A tryptophan sits on a strand of the target, an alpha-L-arabinofuranosidase B-like protein from Actinomycetes, with a glutamate and several leucines and tyrosines nearby. The binder modelled against this site is a nanobody of 125 residues. Every structure and binding outcome here comes from prediction, and none has been measured.

Target sequence: MAGLAGSGTVSLESANYPGYYLRHKNFEVWLEKNDGTTAFASDATFHQRAGLADSAGISYESYNYAGRYIRHYNYLLYVRTPSTATDTGDATFYGQ

Starting nanobody: EVQLLESGGGLVQPGGSLRLSCAASGRTSDIFATGWFRQAPGKGREFVATIWSVADMTYYGDSVKGRFTISRDNSKNTAYLQMNSLRAEDTAVYYCAAVTPPRRVSIGPDSFNYWGQGTQVTVSS

Predicted complex (target, then binder):
């Protein structure tokens, strides 16, 4: 929950795979084990924002690539800069 | 190995609601994501919704956004799909699916390792 790279941020740890986090790699989103490096910490850290298409939802902005958000595209998750209404919808997730 | 069993399908009028359940058994602690897909006659399998084991993050297909809600009860190893404001085009066999190996995060059907047998949902007056 608390971001690996800094206060006021979040990291998305899997409940079922302790020590594994969502991280970007080549702008793709992967579930990978924390290797303890600063690079991993930065890649696995996001700003939690109000959903870009729906303020009741959540969007995750990359900590180290400002302006890029977790979004889906062609069935995969990426970190990308949104430019259209479709992009903002694809970057809006909901908590349970 | 993980086994998935869907339930809750049936016949409902347009505008009605149904709740589907996906009971997981076996090595359920290995599940990274649970999803729902649907297949209407003569069509390909369509993504409906996914819930991940990270912050219970959820995502919905465009055709169901605002009408369907996926949720999970970990104490029962069960995922739910609440379907509201049902329409004739929602008629399909609904499949529960799960992915367990850590890897690139995906909502595509080829990424899911385990599948249930399906439950029929029919929306008709």

Numbering runs sequentially along each chain, with no antibody scheme. Each candidate changes the nanobody and is compared with the baseline, the best design up to that point.

The first candidate changes valine 105 to isoleucine in CDR3. The valine lies against the target's Val29, Trp30 and Leu77, and forms backbone hydrogen bonds with Val29 and Leu77. Computed binding goes down. No reliable pose emerges, and the contacts do not explain why so modest a change fares poorly.

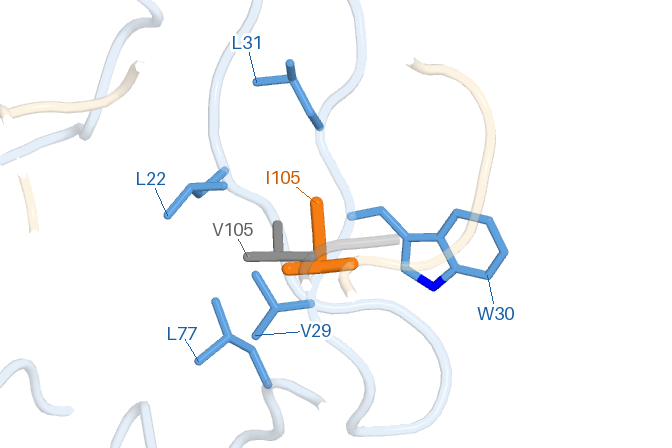
Valine 105 to isoleucine, with the old side chain gray, the new one orange, and target residues including Val29, Trp30 and Leu77 blue. Throughout, dashed lines are the polar contacts of just the one model drawn; the text follows the consensus of the predictions, so the two can differ.

Arginine 104 to proline comes with serine 106 to alanine. The arginine forms a salt bridge with the target's Glu28, rests on Trp30 and Leu76, and hydrogen-bonds to Tyr78; the serine bonds to the backbone of target Tyr75. The pair is predicted to bind worse, and its placement is uncertain. Both polar side chains are gone and proline constrains the loop, so either change could be responsible.

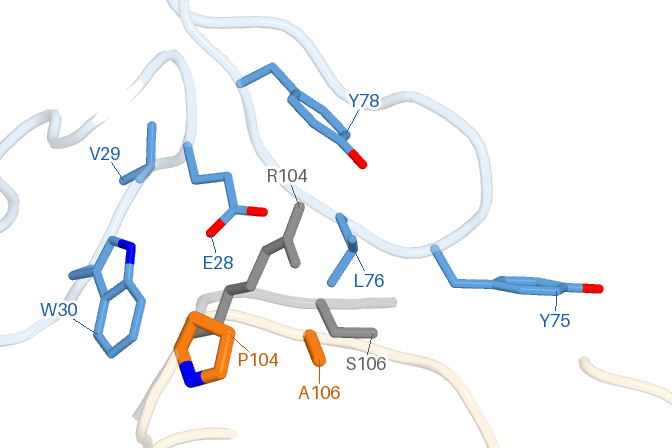
Arginine 104 to proline and serine 106 to alanine, with target Glu28, Trp30, Tyr75 and Tyr78.

Next come phenylalanine 32 to isoleucine in CDR1 and alanine 55 to threonine in CDR2. The ring touches the target's Leu31, while the alanine only grazes Leu12. This candidate is inferior by the score and has no dependable pose. Losing the ring's broad surface may matter, though the threonine cannot be ruled out.

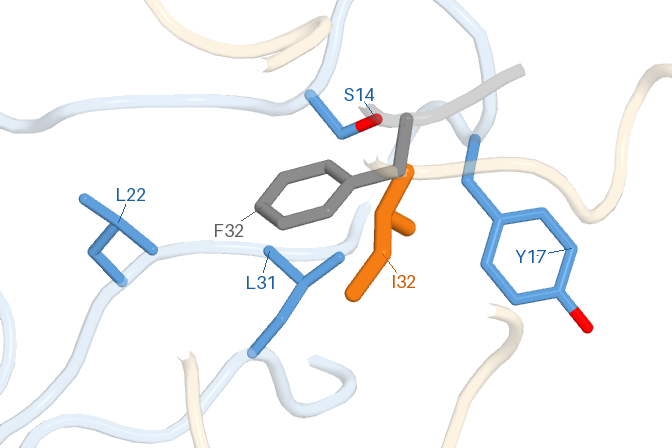
Phenylalanine 32 to isoleucine, with target Ser14, Tyr17, Leu22 and Leu31.

Isoleucine 31 to glutamate alters a CDR1 residue that hydrogen-bonds through its backbone to the target's Asn16. A weaker binder is expected. The pose is unresolved, but a negative charge right beside the binder's Asp30 may be unfavorable.

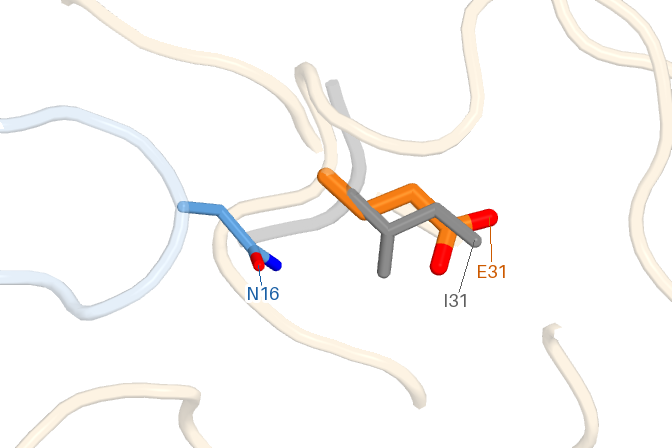
Isoleucine 31 to glutamate, with target Asn16.

Serine 53 to glycine removes a CDR2 side chain. The serine hydrogen-bonds to the target's Ser14, pairs backbones with Ala15 and touches Asn16. Computed binding drops, with no trustworthy pose. Glycine lacks the hydroxyl and may loosen the loop, and the starting design remains the baseline.

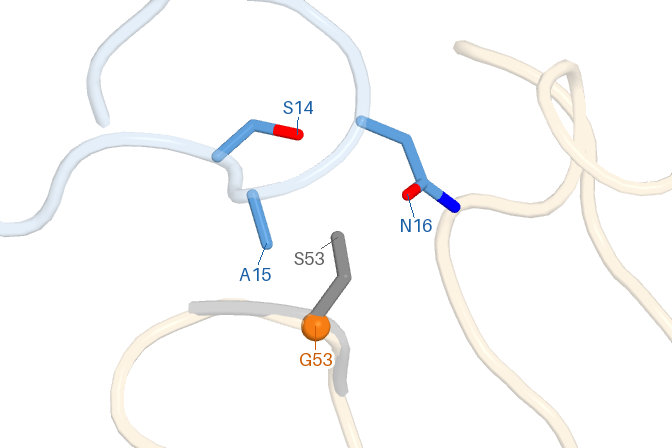
Serine 53 to glycine, with target Ser14, Ala15 and Asn16.

In CDR3, proline 101 to arginine replaces a residue that just brushes the target's Tyr17. The candidate is superior by the score and becomes the baseline. The arginine makes no lasting target contact, but the binder's Arg103 now leans on target Trp30, while its Arg104 loses the bond to Tyr78. The benefit may be indirect, with the loop settling differently once the proline is gone.

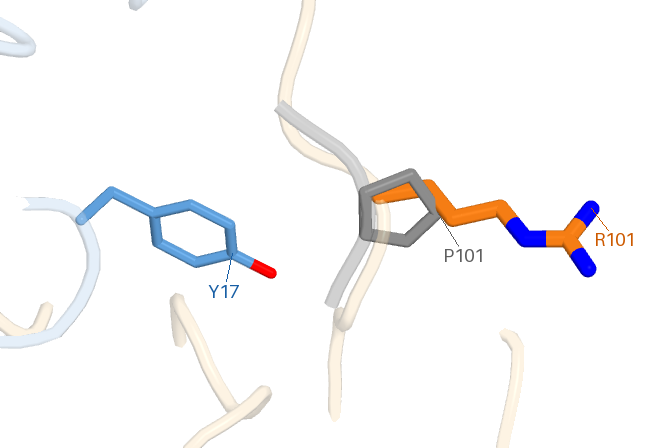
Proline 101 to arginine, with target Tyr17.

On this background, valine 105 to isoleucine is tried again, the valine still touching the target's Val29, Trp30 and Leu77. It is predicted to bind better and is kept. Isoleucine preserves the backbone bonds and also reaches target Leu22. The binder's Ser29 gains a backbone bond to target Asn16 and its Phe32 meets Ser14 and Tyr17, while its Ser53 lets go of Ser14 and Asn16. Since the same change fared worse beside Pro101, the value of the extra carbon seems to depend on the surrounding loop.

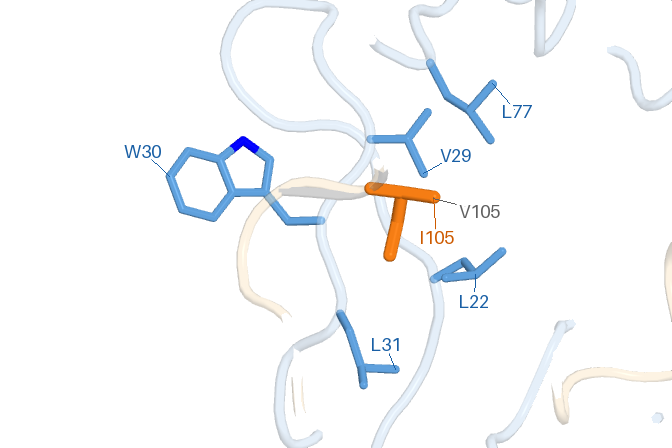
Valine 105 to isoleucine, with target Leu22, Val29, Trp30 and Leu77.

Threonine 58 to leucine is paired with arginine 104 to glutamate. The CDR2 threonine hydrogen-bonds to the backbone of the target's Tyr94 through both main chain and side chain; the arginine holds the salt bridge to Glu28. Computed binding falls sharply, and no credible pose is found. Leucine has no hydroxyl and glutamate would face a like charge, so both are plausible causes.

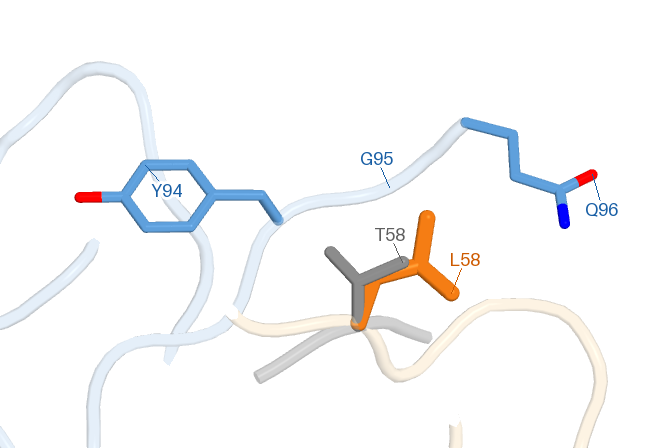
Threonine 58 to leucine, with target Tyr94, Gly95 and Gln96.

Another candidate combines arginine 104 to isoleucine with glycine 108 to arginine. The old arginine spans the target's Glu28, Trp30 and Leu76, and the glycine hardly reaches Tyr75. It is expected to be a much weaker binder, with no settled placement. A positive charge further along CDR3 apparently cannot replace the salt bridge, or the loop may need its glycine.

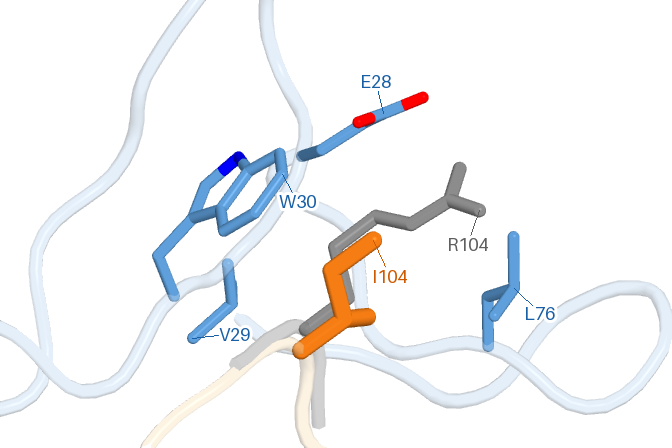
Arginine 104 to isoleucine, with target Glu28, Val29, Trp30 and Leu76.

Serine 53 to tyrosine puts a ring where the serine now only pairs backbones with the target's Ala15. The result is far inferior by the score. That pairing survives, but the binder's Ser29 loses its bond to target Asn16, and its Phe32 comes away from Ser14 and Tyr17. The bulky ring probably pushes neighboring CDR1 off the target.

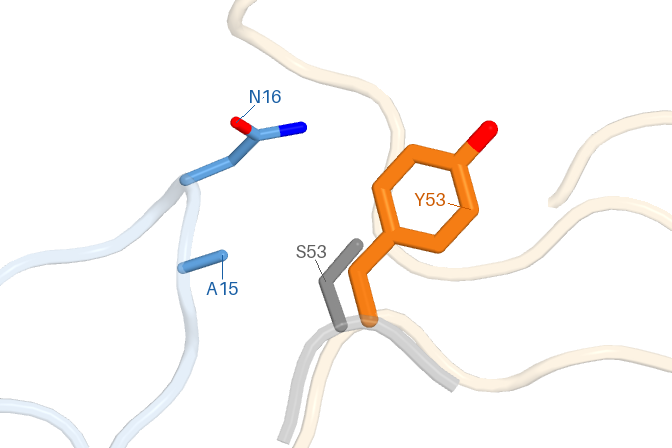
Serine 53 to tyrosine, with target Ala15 and Asn16.

Serine 53 to threonine, at the same contact with target Ala15, is joined by arginine 103 to alanine. That arginine lies on the target's Trp30 and pairs backbones with Leu31. Predicted binding is much worse, and the pose is indeterminate. A branched side chain may crowd position 53, while alanine gives up the cover over the tryptophan; the two effects cannot be separated.

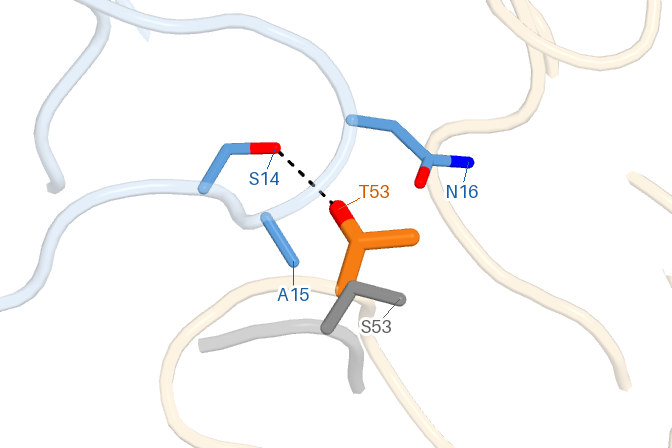
Serine 53 to threonine, with target Ser14, Ala15 and Asn16.

Isoleucine 107 to asparagine changes a CDR3 residue that rests on the target's His72 and Tyr75 and shares a backbone bond with Tyr75. Computed binding goes down steeply. There is no firm pose to inspect, but a polar amide is likely a poor substitute for hydrocarbon against these rings.

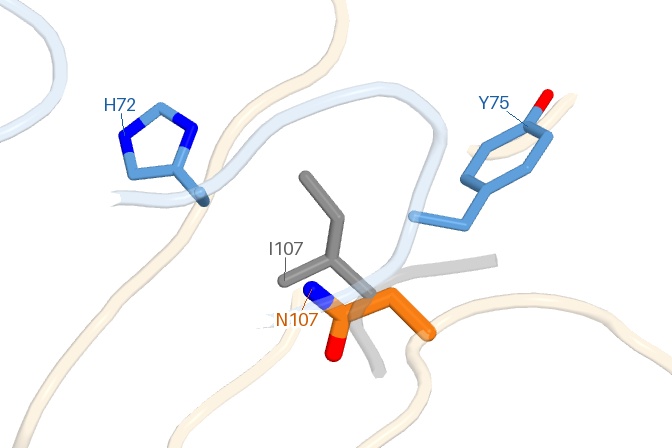
Isoleucine 107 to asparagine, with target His72 and Tyr75.

Valine 54 to asparagine acts in CDR2, where the valine nestles among the target's Leu12, Glu13, Ser14 and Leu22. A far weaker binder is predicted, again without a reliable pose. Burying an amide between leucines would probably cost hydrogen bonds to water and return little.

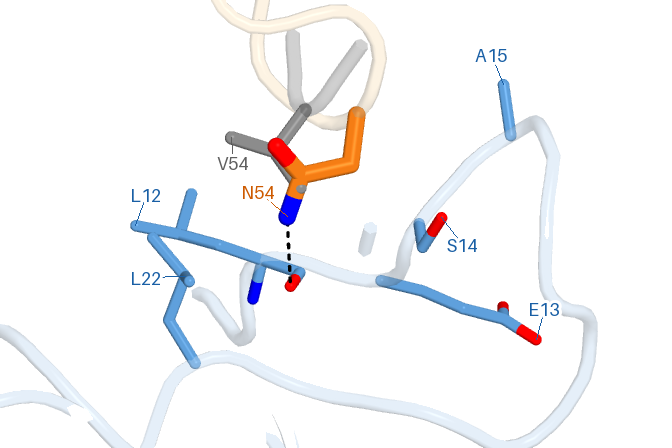
Valine 54 to asparagine, with target Leu12, Glu13, Ser14 and Leu22.

Aspartate 30 to serine and aspartate 56 to glycine are made together. The first aspartate, in CDR1, bonds through its backbone to the target's Tyr17; the second, in CDR2, touches Gln96 and pairs with its backbone. Computed binding goes up, and both changes enter the baseline. The backbone bonds persist, though the side-chain contact with Gln96 disappears. Shedding negative charges that had no salt-bridge partner may help, but neither change can be credited alone.

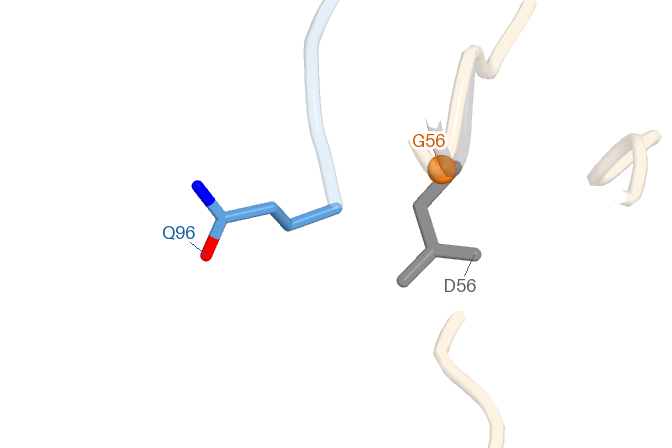
Aspartate 56 to glycine, with target Gln96.

Threonine 34 to valine accompanies tyrosine 59 to valine. The CDR1 threonine has no stable target contact, whereas the CDR2 tyrosine touches the target's His72, Asp90 and Phe93 and hydrogen-bonds to Asp90. This candidate is expected to be a stronger binder and is carried forward. The binder's Val59 retains only Phe93, and its Val34 stays clear of the target. Its Ile105 gains target Leu31, while its Arg101 stops packing against Tyr20. The contacts do not readily explain the gain, but the tyrosine's polar bond appears dispensable.

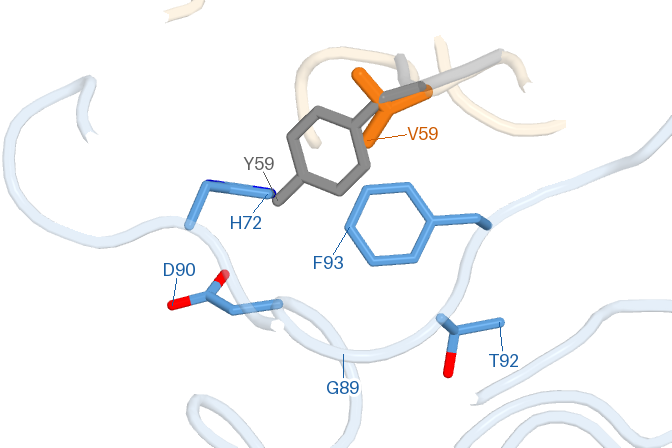
Tyrosine 59 to valine, with target His72, Asp90 and Phe93.

Serine 29 to arginine is combined with arginine 104 to leucine. The CDR1 serine has a backbone bond to the target's Asn16, and the arginine still engages Glu28, Trp30 and Leu76. By the score the pair is greatly inferior, and no convincing pose results. Leucine could pack but cannot form the salt bridge, although added bulk at position 29 may also contribute.

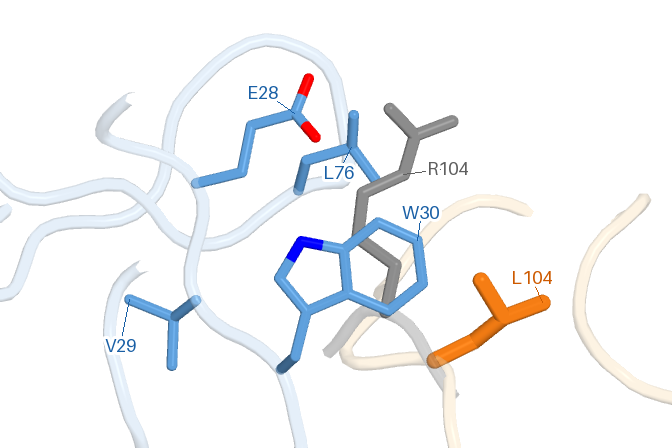
Arginine 104 to leucine, with target Glu28, Trp30 and Leu76.

Isoleucine 31 to threonine comes with arginine 101 to phenylalanine. The isoleucine bonds through its backbone to the target's Asn16; the arginine by now touches Tyr17 and hydrogen-bonds to Tyr20. The candidate is predicted to bind better and becomes the baseline. Threonine keeps the backbone bond, and phenylalanine lies against target Tyr17, Tyr20 and Leu31. A ring should suit that aromatic, nonpolar patch, though its share of the gain is not isolated.

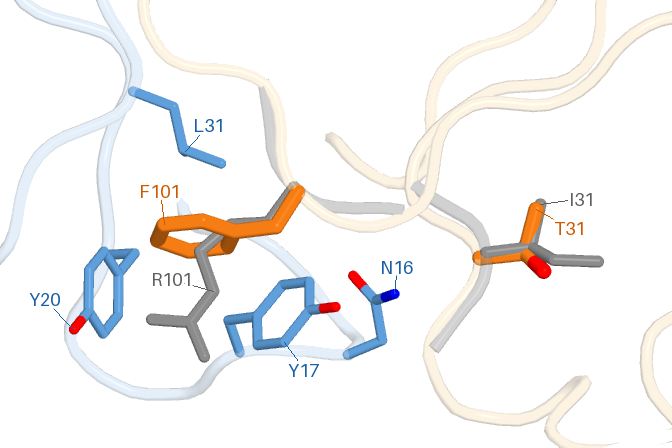
Arginine 101 to phenylalanine and isoleucine 31 to threonine, with target Asn16, Tyr17, Tyr20 and Leu31.

Isoleucine 51 to valine and isoleucine 105 to valine each trim a carbon. The former, in CDR2, touches the target's Gln96; the latter contacts Leu22, Val29, Trp30, Leu31 and Leu77. Computed binding is essentially unchanged, so the baseline stands. The binder's Val51 scarcely reaches Gln96, and its Val105 loses Leu22 and Leu31. Its Arg104 also loses a regained bond to target Tyr78. These losses may be offset as its Ser53 bonds to target Ser14 and Asn16 and its Asp62 no longer sits near the like-charged Asp90.

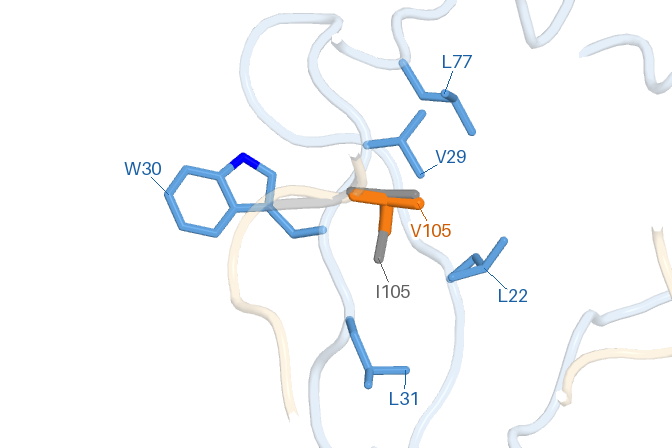
Isoleucine 105 to valine, with target Leu22, Val29, Trp30, Leu31 and Leu77.

Arginine 104 to tyrosine is made alone, replacing the residue that engages the target's Glu28, Trp30, Leu76 and Tyr78. It is predicted to bind far worse and is set aside. Tyrosine still touches Trp30 and Leu76, but the salt bridge and the Tyr78 bond vanish. The binder's Arg103 comes off target Trp30 and Leu31, and its Ile105 loses the backbone bond to Val29, although its Ser53 gains a bond to Asn16. The arginine thus seems to hold this stretch of CDR3 in place, consistent with every replacement tried there.

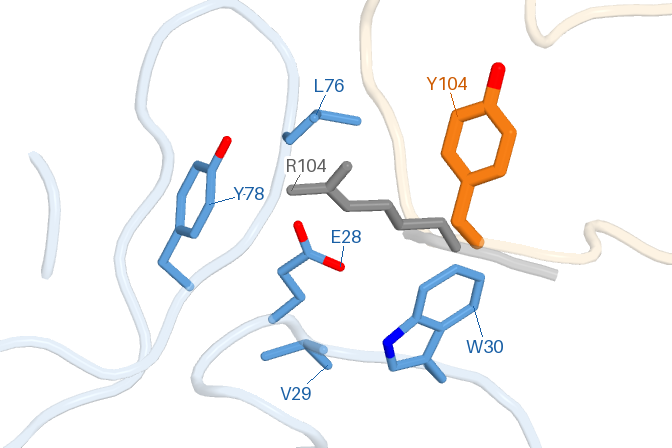
Arginine 104 to tyrosine, with target Glu28, Trp30, Leu76 and Tyr78.

The best design overall is the baseline carrying Ser30, Thr31, Val34, Gly56, Val59, Phe101 and Ile105. It is far superior to the start by the score, and its modelled interface is confident.

Final nanobody: EVQLLESGGGLVQPGGSLRLSCAASGRTSSTFAVGWFRQAPGKGREFVATIWSVAGMTVYGDSVKGRFTISRDNSKNTAYLQMNSLRAEDTAVYYCAAVTFPRRISIGPDSFNYWGQGTQVTVSS

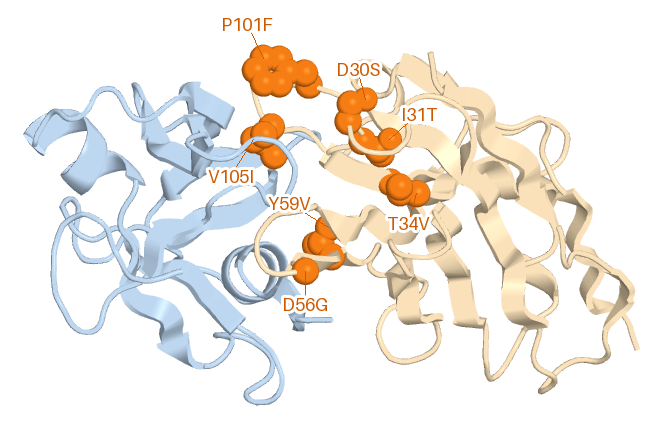
The final complex, with the target pale blue, the binder pale orange, and side chains that differ from the start as orange spheres.

Against this target, the predictions favor a CDR3 whose backbone bonds to the target's Val29, Leu31, Tyr75 and Leu77. They favor arginine at binder position 104, pairing with target Glu28 and lying on Trp30, flanked by Arg103 and by isoleucine or valine at 105. Binder position 107 suits a nonpolar side chain against target His72 and Tyr75, and phenylalanine at 101 fits the patch of Tyr17, Tyr20 and Leu31.

In CDR2, they favor serine at 53, a small nonpolar residue at 54 between target Leu12 and Leu22, and backbone pairing with Tyr94 and Gln96, where the binder's Thr58 is retained. Valine suffices at 59. CDR1 meets target Asn16 and Tyr17 largely through its backbone, with small neutral residues at 30 and 31 beside the binder's Phe32. The predictions argue against replacing Arg104, putting glycine or a bulky ring at 53, placing asparagine at 54 or 107, and adding negative charge at 31.